Interviewer: How does the starting design, an 88-residue minibinder, sit on its target, LafX from Aeromonas?

Target: MPVKKPSIPGIEYETRQRQLLALGRQLQQQAQAGQWDAVRLTDQRLAQFCCALANSPSLWQALQPVRQQVKAWHGEALAQCRAELETRQQEWQRLSQGREGMQAYDEVQSWL

Starting design: MGEKLTVKDLQKFINKFDKKADKVLKKIEKNPKKKELLKVKLIKIELTFHQEIGDAYEKSKDSPGGKKEAEKIFEEAMKLLEELEKEI

Here is the predicted structure of the unmutated complex.
């Protein structure tokens, strides 16, 4: 028994699905690789794509499962970004504490 | 108490993002040795904003006229992200 087709042409849905999945997967992979300049550009493209998609209510609704997957990959990229930031902040803090100690030592020596 | 997300609420998201991003850009300008760390902080802010605007759009599609406002805010958010890309 044939299943009723969605109201959107199948090739447009399939094309948009592929494009959206590719952007989401690329974002997640770039974050995993620490390619933060690339993450920034890919996220911008993803946001532009989603904004354009929102202008087509039928397509937006039809792609909900795909949008949910991409949201999950975006969340993973954000989590990787947070972890990277935390690591870099801790390393910077260690270096700054070392410089503070050296500055204090140098100041005392200059009095001698 | 069935209040929906308003244009004022969405504008607060945009203003908060703009303030946070500007602060980081000024810190990069003042301390170039810290640029690579601060770029990651900026990207975190951008990703967080994208997530927040997407969530706000999903919530506002259930309110009368809210979807059109959310689409407008989404478009404005895109322009802000584009401008920030050119800054660094």
């Amino acid at each position: 028994m044939p299943v009723k087709k969605p109201s959107i042409p199948g090739i447009e849905y399939e094309t948009r699905q592929r494009q959206l999945l590719a952007l989401g997967r690329q974002l997640q992979q770039q974050a995993q690789a620490g390619q933060w300049d690339a993450v920034r550009l890919t996220d911008q493209r993803l946001a532009q794509f989603c904004c354009a998609l929102a202008n087509s209510p039928s397509l937006w609704q039809a792609l909900q499962p795909v949008r949910q997957q991409v949201k999950a990959w975006h969340g993973e990229a954000l989590a990787q970004c947070r972890a990277e930031l935390e690591t870099r902040q801790q390393e910077w803090q260690r270096l700054s504490q070392g410089r503070e100690g050296m500055q204090a030592y140098d100041e005392v020596q200059s009095w001698l | 108490m069935g209040e929906k997300l308003t244009v004022k609420d969405l504008q607060k998201f945009i203003n908060k993002f703009d303030k946070k991003a500007d602060k980081v850009l000024k810190k990069i300008e003042k301390n170039p040795k810290k640029k690579e760390l601060l770029k990651v902080k900026l990207i975190k802010i951008e990703l967080t904003f994208h997530q927040e605007i997407g969530d706000a759009y999903e919530k506002s599609k259930d309110s009368p006229g809210g979807k059109k406002e959310a689409e407008k805010i989404f478009e404005e958010a895109m322009k802000l992200l584009e401008e920030l890309e050119k800054e660094i």

Designer: All structures and binding effects here are computed, and would need experiments to confirm them. Binder helix 2 lies along a helical face of LafX, with L37 against target W92, I43 against target W36, and L47 among target V39, H74, L78 and C81. Binder K39, E46, D55 and E58 form salt bridges with target D37, R40, K71 and R67, respectively. Binder helix 3 adds contacts from target R40 to C51.

Interviewer: Each step edits the current lead binder. What does E83→K do?

Designer: E83, in helix 3, has no lasting contact with the target. Predicted affinity is about the same, so the starting design stays. The lysine finds no partner either, which probably explains why reversing the charge matters little.

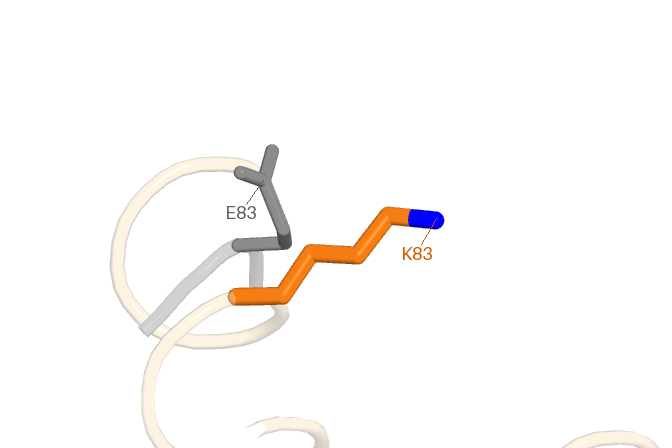
E83→K, with the old side chain gray and the new one orange; target residues, blue in these close-ups, are too distant to appear here. In every panel, a dashed line is a polar contact in that particular model; the text counts only contacts that most of the models share.

Interviewer: And L84→Y, next door?

Designer: L84 has a backbone hydrogen bond with target R40. The edit is favored by the calculation and becomes the current lead. Tyrosine keeps that bond, while binder E46 stops packing against target R40, and binder E85 leaves target L41 and nears the like-charged target D43. These contacts don't explain the gain.

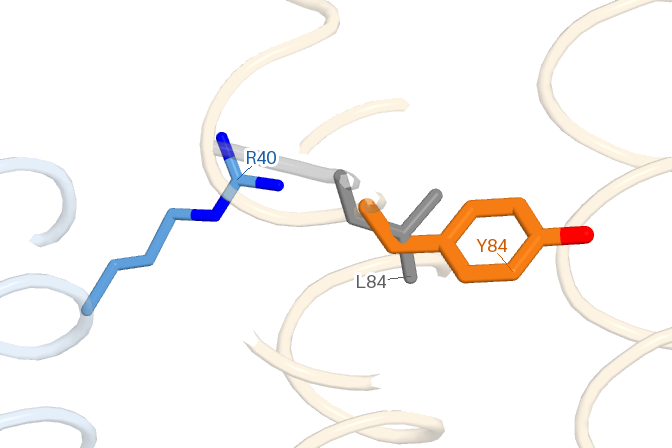
L84→Y, shown with target R40.

Interviewer: What about L42→M, in helix 2?

Designer: L42 only grazes target R40. Predicted affinity rises, and the current lead now carries L84→Y + L42→M. Methionine rests against R40, and the binder shifts to bring in helix 1: V7 meets target A54, L10 meets target C51, and Q11 hydrogen-bonds to target Q48. Binder H50 gives up packing with target L46 and H74, and binder E36 loses a backbone hydrogen bond with target R88. The flexible, unbranched methionine may fit better along the arginine's hydrocarbon stretch and so support this arrangement.

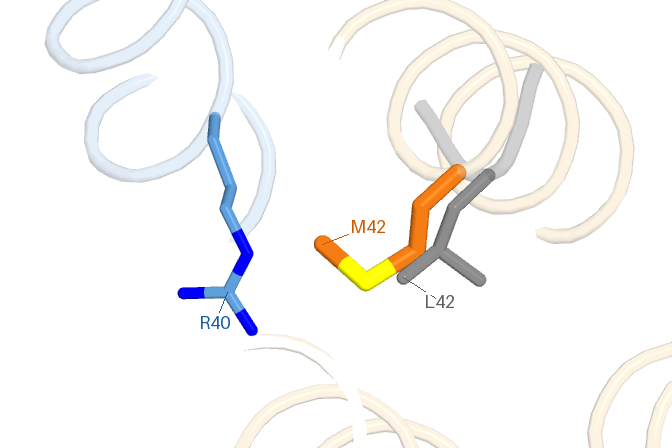
L42→M, shown with target R40.

Interviewer: How does A21→T fare?

Designer: A21, in helix 1, has a backbone hydrogen bond with target R40. The calculation has no real preference, so alanine stays. Threonine also hydrogen-bonds to R40, while binder D22 loses its bond to target Q44. The added hydroxyl seems to bring no net benefit.

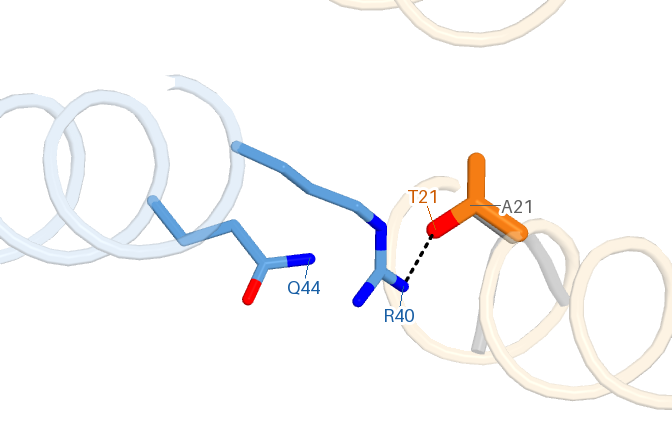
A21→T beside target R40 and Q44.

Interviewer: What happens with E58→M?

Designer: E58, in helix 2, forms a salt bridge with target R67. Predicted affinity falls sharply, and the edit is dropped. Methionine lies against target W60, and the binder moves, losing the contacts of V7, L10 and Q11 with target A54, C51 and Q48. Binder H50 returns to target H74, and binder M78 to target A47. Losing that helix 1 grip is a likely cost.

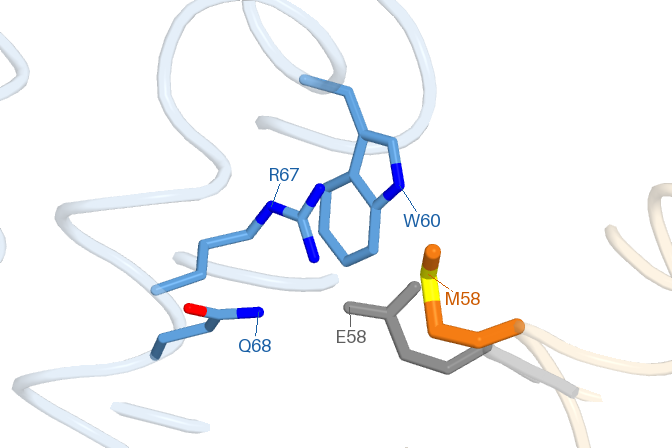
E58→M with target W60, R67 and Q68.

Interviewer: And its neighbor, Y57→I?

Designer: Y57 leans on target A54 and W60. Predicted affinity holds about level, and the current lead stands. Isoleucine keeps only the W60 contact, and binder Q11 loses its hydrogen bond to target Q48. A smaller hydrophobic side chain appears sufficient here, and that bond alone looks dispensable.

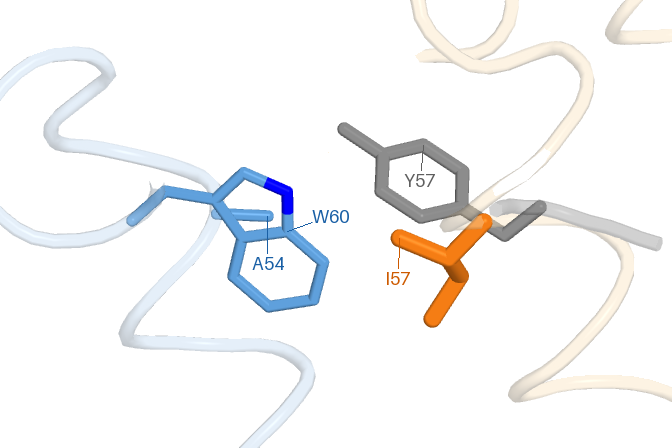
Y57→I beside target A54 and W60.

Interviewer: What does the step D18→Q give?

Designer: D18, in helix 1, sits against target Q44. The edit is disfavored by the calculation and set aside. Glutamine makes no stable contact, and the binder repositions, losing the same V7, L10 and Q11 contacts, although binder E58 gains a hydrogen bond to target W60. Aspartate's shorter reach or its charge may help seat helix 1.

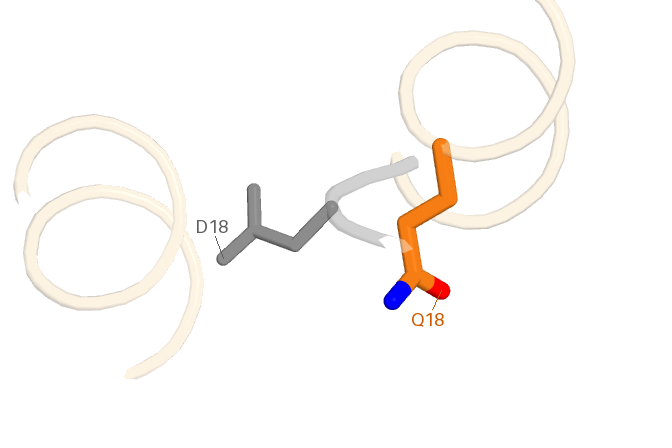
D18→Q, with the old binder overlaid on the new pose and no target residue near enough to draw.

Interviewer: How about E58→A?

Designer: This removes the carboxylate that pairs with target R67. Predicted affinity falls, so glutamate remains. Alanine only brushes target W60 and R67, and the binder again shifts and sheds helix 1 contacts. The penalty is smaller than with methionine, so lost side-chain bulk is unlikely to be the whole cause.

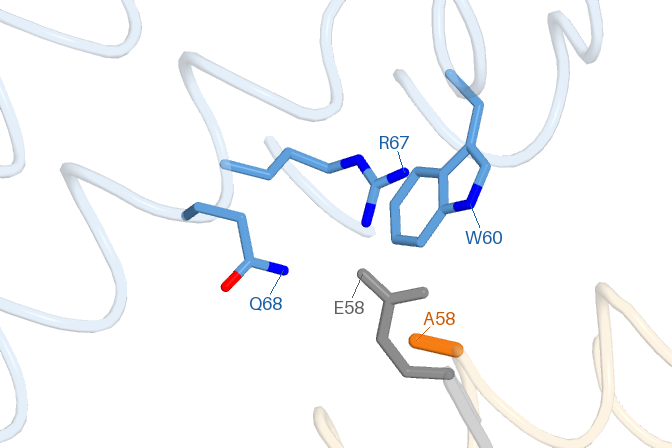
E58→A with target W60, R67 and Q68.

Interviewer: What if Y84→L restores the original leucine?

Designer: In the current lead, Y84 no longer has a persistent target contact. The reversal is about neutral in the calculation, and tyrosine is carried on. Leucine makes no contact either, though binder V40 loses touch with target W36. This variant differs from the start only by L42→M, which suggests that methionine sustains the predicted gain without the tyrosine.

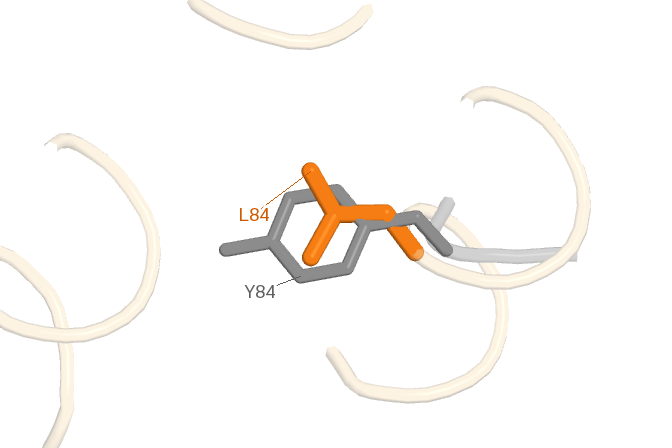
Y84→L, with no target residue close enough to show.

Interviewer: What comes of E58→R?

Designer: It reverses the charge of the residue paired with target R67. Predicted affinity hardly changes, and the current lead is kept. Arginine sits near the like-charged target K71, yet the binder holds its position. The salt bridge therefore seems not to be essential.

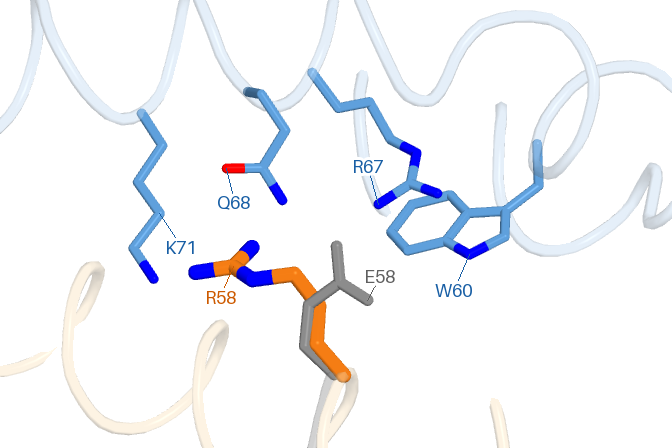
E58→R among target W60, R67, Q68 and K71.

Interviewer: And K61→R?

Designer: K61, in the loop after helix 2, makes only glancing contact with target W60. The calculation rates the two about equally, so lysine stays. Arginine lies more fully against W60, but a contact at the interface's edge may be worth little.

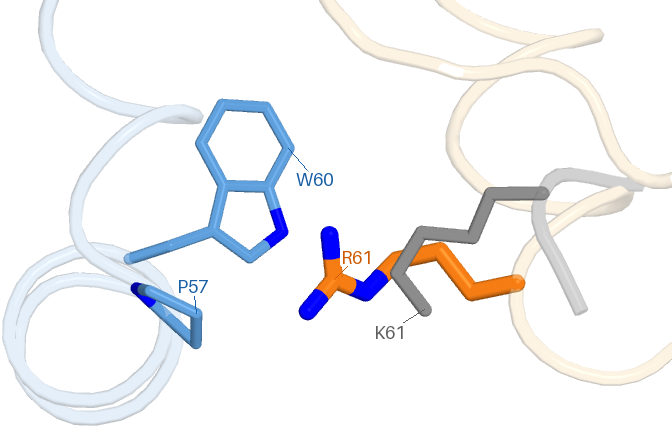
K61→R near target P57 and W60.

Interviewer: What does L10→I do?

Designer: L10, in helix 1, presses against target C51. The calculation disfavors the edit, and leucine is retained. Isoleucine has no settled contact, and as the binder shifts, V7 leaves target A54 and Q11 leaves target Q48 and C51. The two side chains are the same size, so shape is the likely issue: isoleucine branches closer to the backbone and may reach C51 less well.

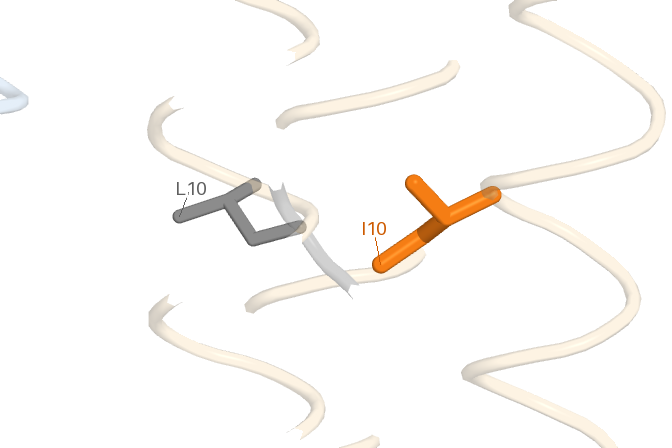
L10→I, with the old binder superimposed on the new pose and no target residue within drawing range.

Interviewer: How does D55→Q turn out?

Designer: D55, in helix 2, forms a salt bridge with target K71. Predicted affinity falls, so the edit is not kept. Glutamine still touches K71 but cannot pair charges with it, and the binder moves, giving up helix 1 contacts. That charge pair probably helps fix the binder's orientation.

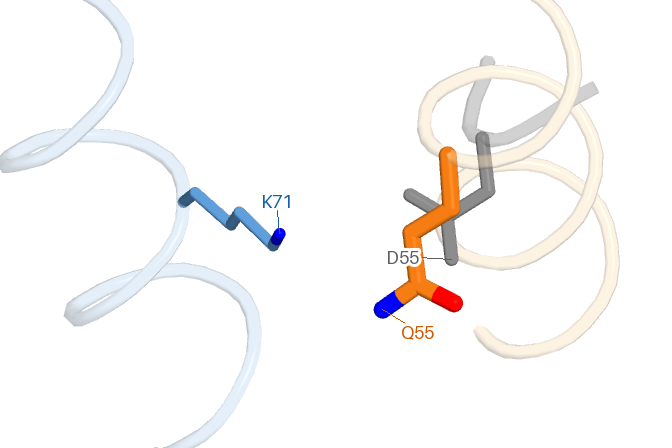
D55→Q beside target K71.

Interviewer: What about E58→F?

Designer: An aromatic ring replaces the glutamate bridging to target R67. Predicted affinity is essentially unchanged, as is the current lead. Phenylalanine rests on R67 and the binder stays put. At this position, outcomes follow whether the pose survives: it does with glutamate, arginine and phenylalanine, but not with methionine or alanine. The contacts don't show why they divide that way.

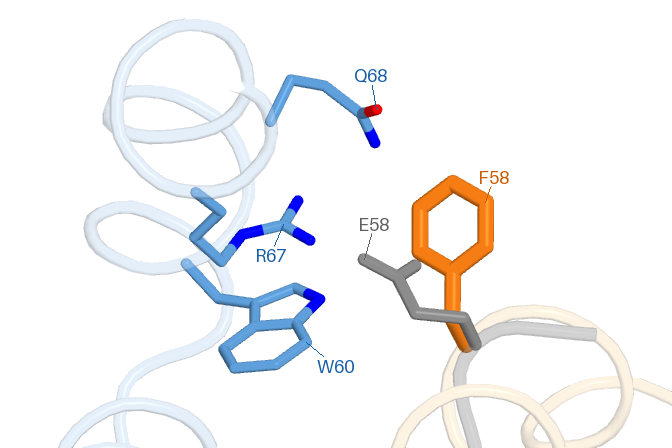
E58→F with target W60, R67 and Q68.

Interviewer: And V7→I?

Designer: V7, early in helix 1, touches target A54. The edit is neither favored nor disfavored by the calculation, so valine stays. Isoleucine makes the same contact, and its extra carbon apparently adds little.

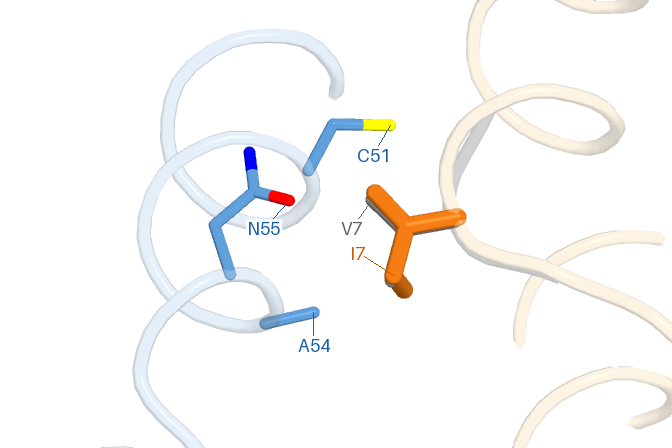
V7→I near target C51, A54 and N55.

Interviewer: What happens with E46→Q?

Designer: E46, in helix 2, lies against target R40 and forms a salt bridge with it. Predicted affinity stays about where it is, and glutamate is kept. Glutamine hydrogen-bonds to target D43 and the backbone of target R40, and touches target Q44. These polar contacts plausibly make up for the lost charge pair.

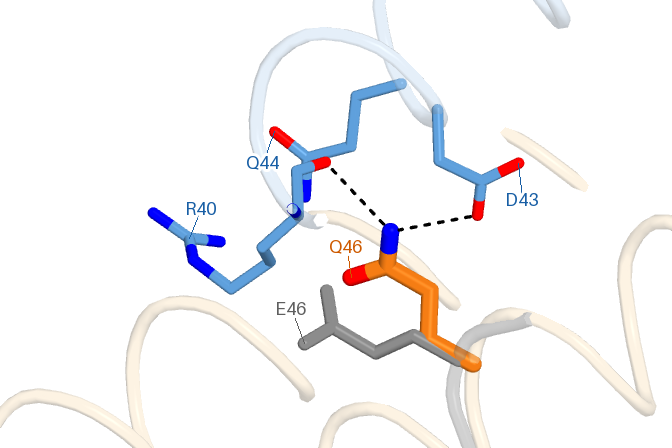
E46→Q with target R40, D43 and Q44.

Interviewer: How does I43→Y fare?

Designer: I43, in helix 2, nestles against target W36, R40 and C81. The calculation finds little difference, leaving the current lead in place. Tyrosine keeps W36 and R40 but trades C81 for packing and a hydrogen bond with target D37, which looks like an even exchange.

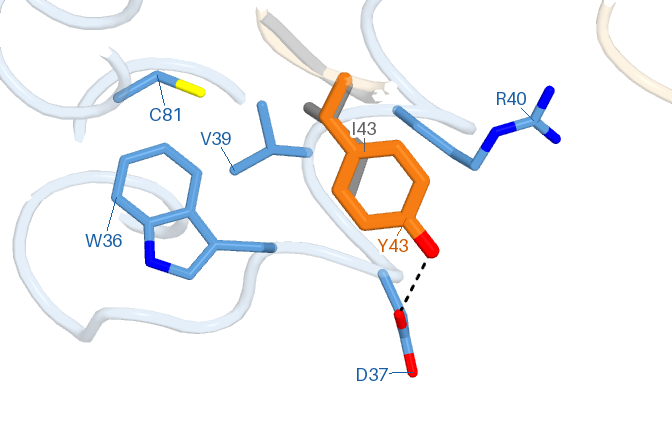
I43→Y among target W36, D37, V39, R40 and C81.

Interviewer: And E36→K?

Designer: E36, at the start of helix 2, scarcely reaches target R88. Predicted affinity falls, and the edit is discarded. Lysine has a backbone hydrogen bond with R88, but the binder shifts and again loses helix 1 contacts. A positive charge near that arginine may be unfavorable, though the contacts show no direct repulsion.

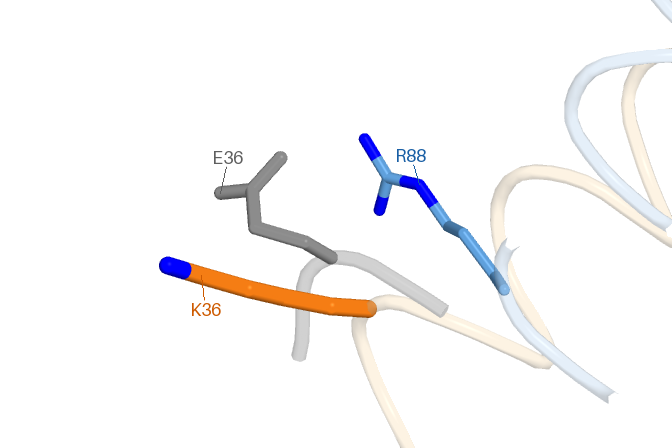
E36→K beside target R88.

Interviewer: Which design is best overall?

Designer: The one carrying L42→M + L84→Y. The calculation favors it over the start by a large margin and models its interface with confidence.

Final design: MGEKLTVKDLQKFINKFDKKADKVLKKIEKNPKKKELLKVKMIKIELTFHQEIGDAYEKSKDSPGGKKEAEKIFEEAMKLLEEYEKEI

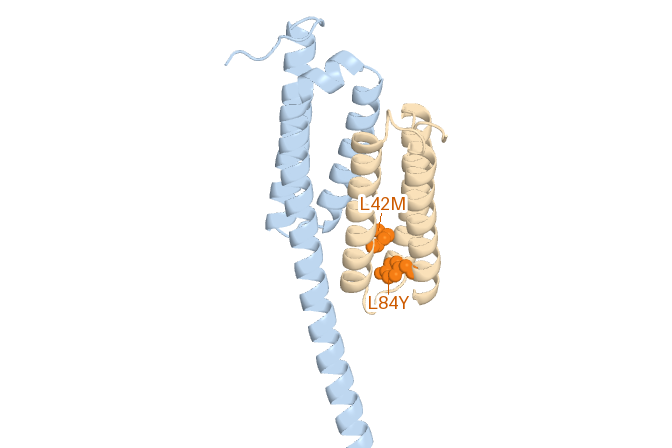
The whole final complex, with the target pale blue, the binder pale orange, and the changed binder side chains M42 and Y84 as orange spheres.

Interviewer: So what does LafX want from a binder?

Designer: The predictions favor a hydrophobic ridge on binder helix 2: L37 at target W92, V40 and I43 at target W36, and L47 at target V39, L78 and C81. Of these, only position 43 is varied, and it also accepts tyrosine. Beside the ridge, methionine is preferred to leucine at binder position 42, against target R40, and aspartate to glutamine at position 55, opposite target K71.

They also favor keeping binder helix 1 seated, with leucine at 10 against target C51 and aspartate at 18 against target Q44. There is more freedom elsewhere on the binder: valine or isoleucine at 7, glutamate or glutamine at 46, tyrosine or isoleucine at 57, and glutamate, arginine or phenylalanine at 58.

The binder side chains to avoid are isoleucine at 10, glutamine at 18 or 55, lysine at 36, and alanine or especially methionine at 58. Each lowers predicted affinity while shifting the binder and breaking helix 1 contacts with target Q48, C51 and A54, even when the edit lies on another helix.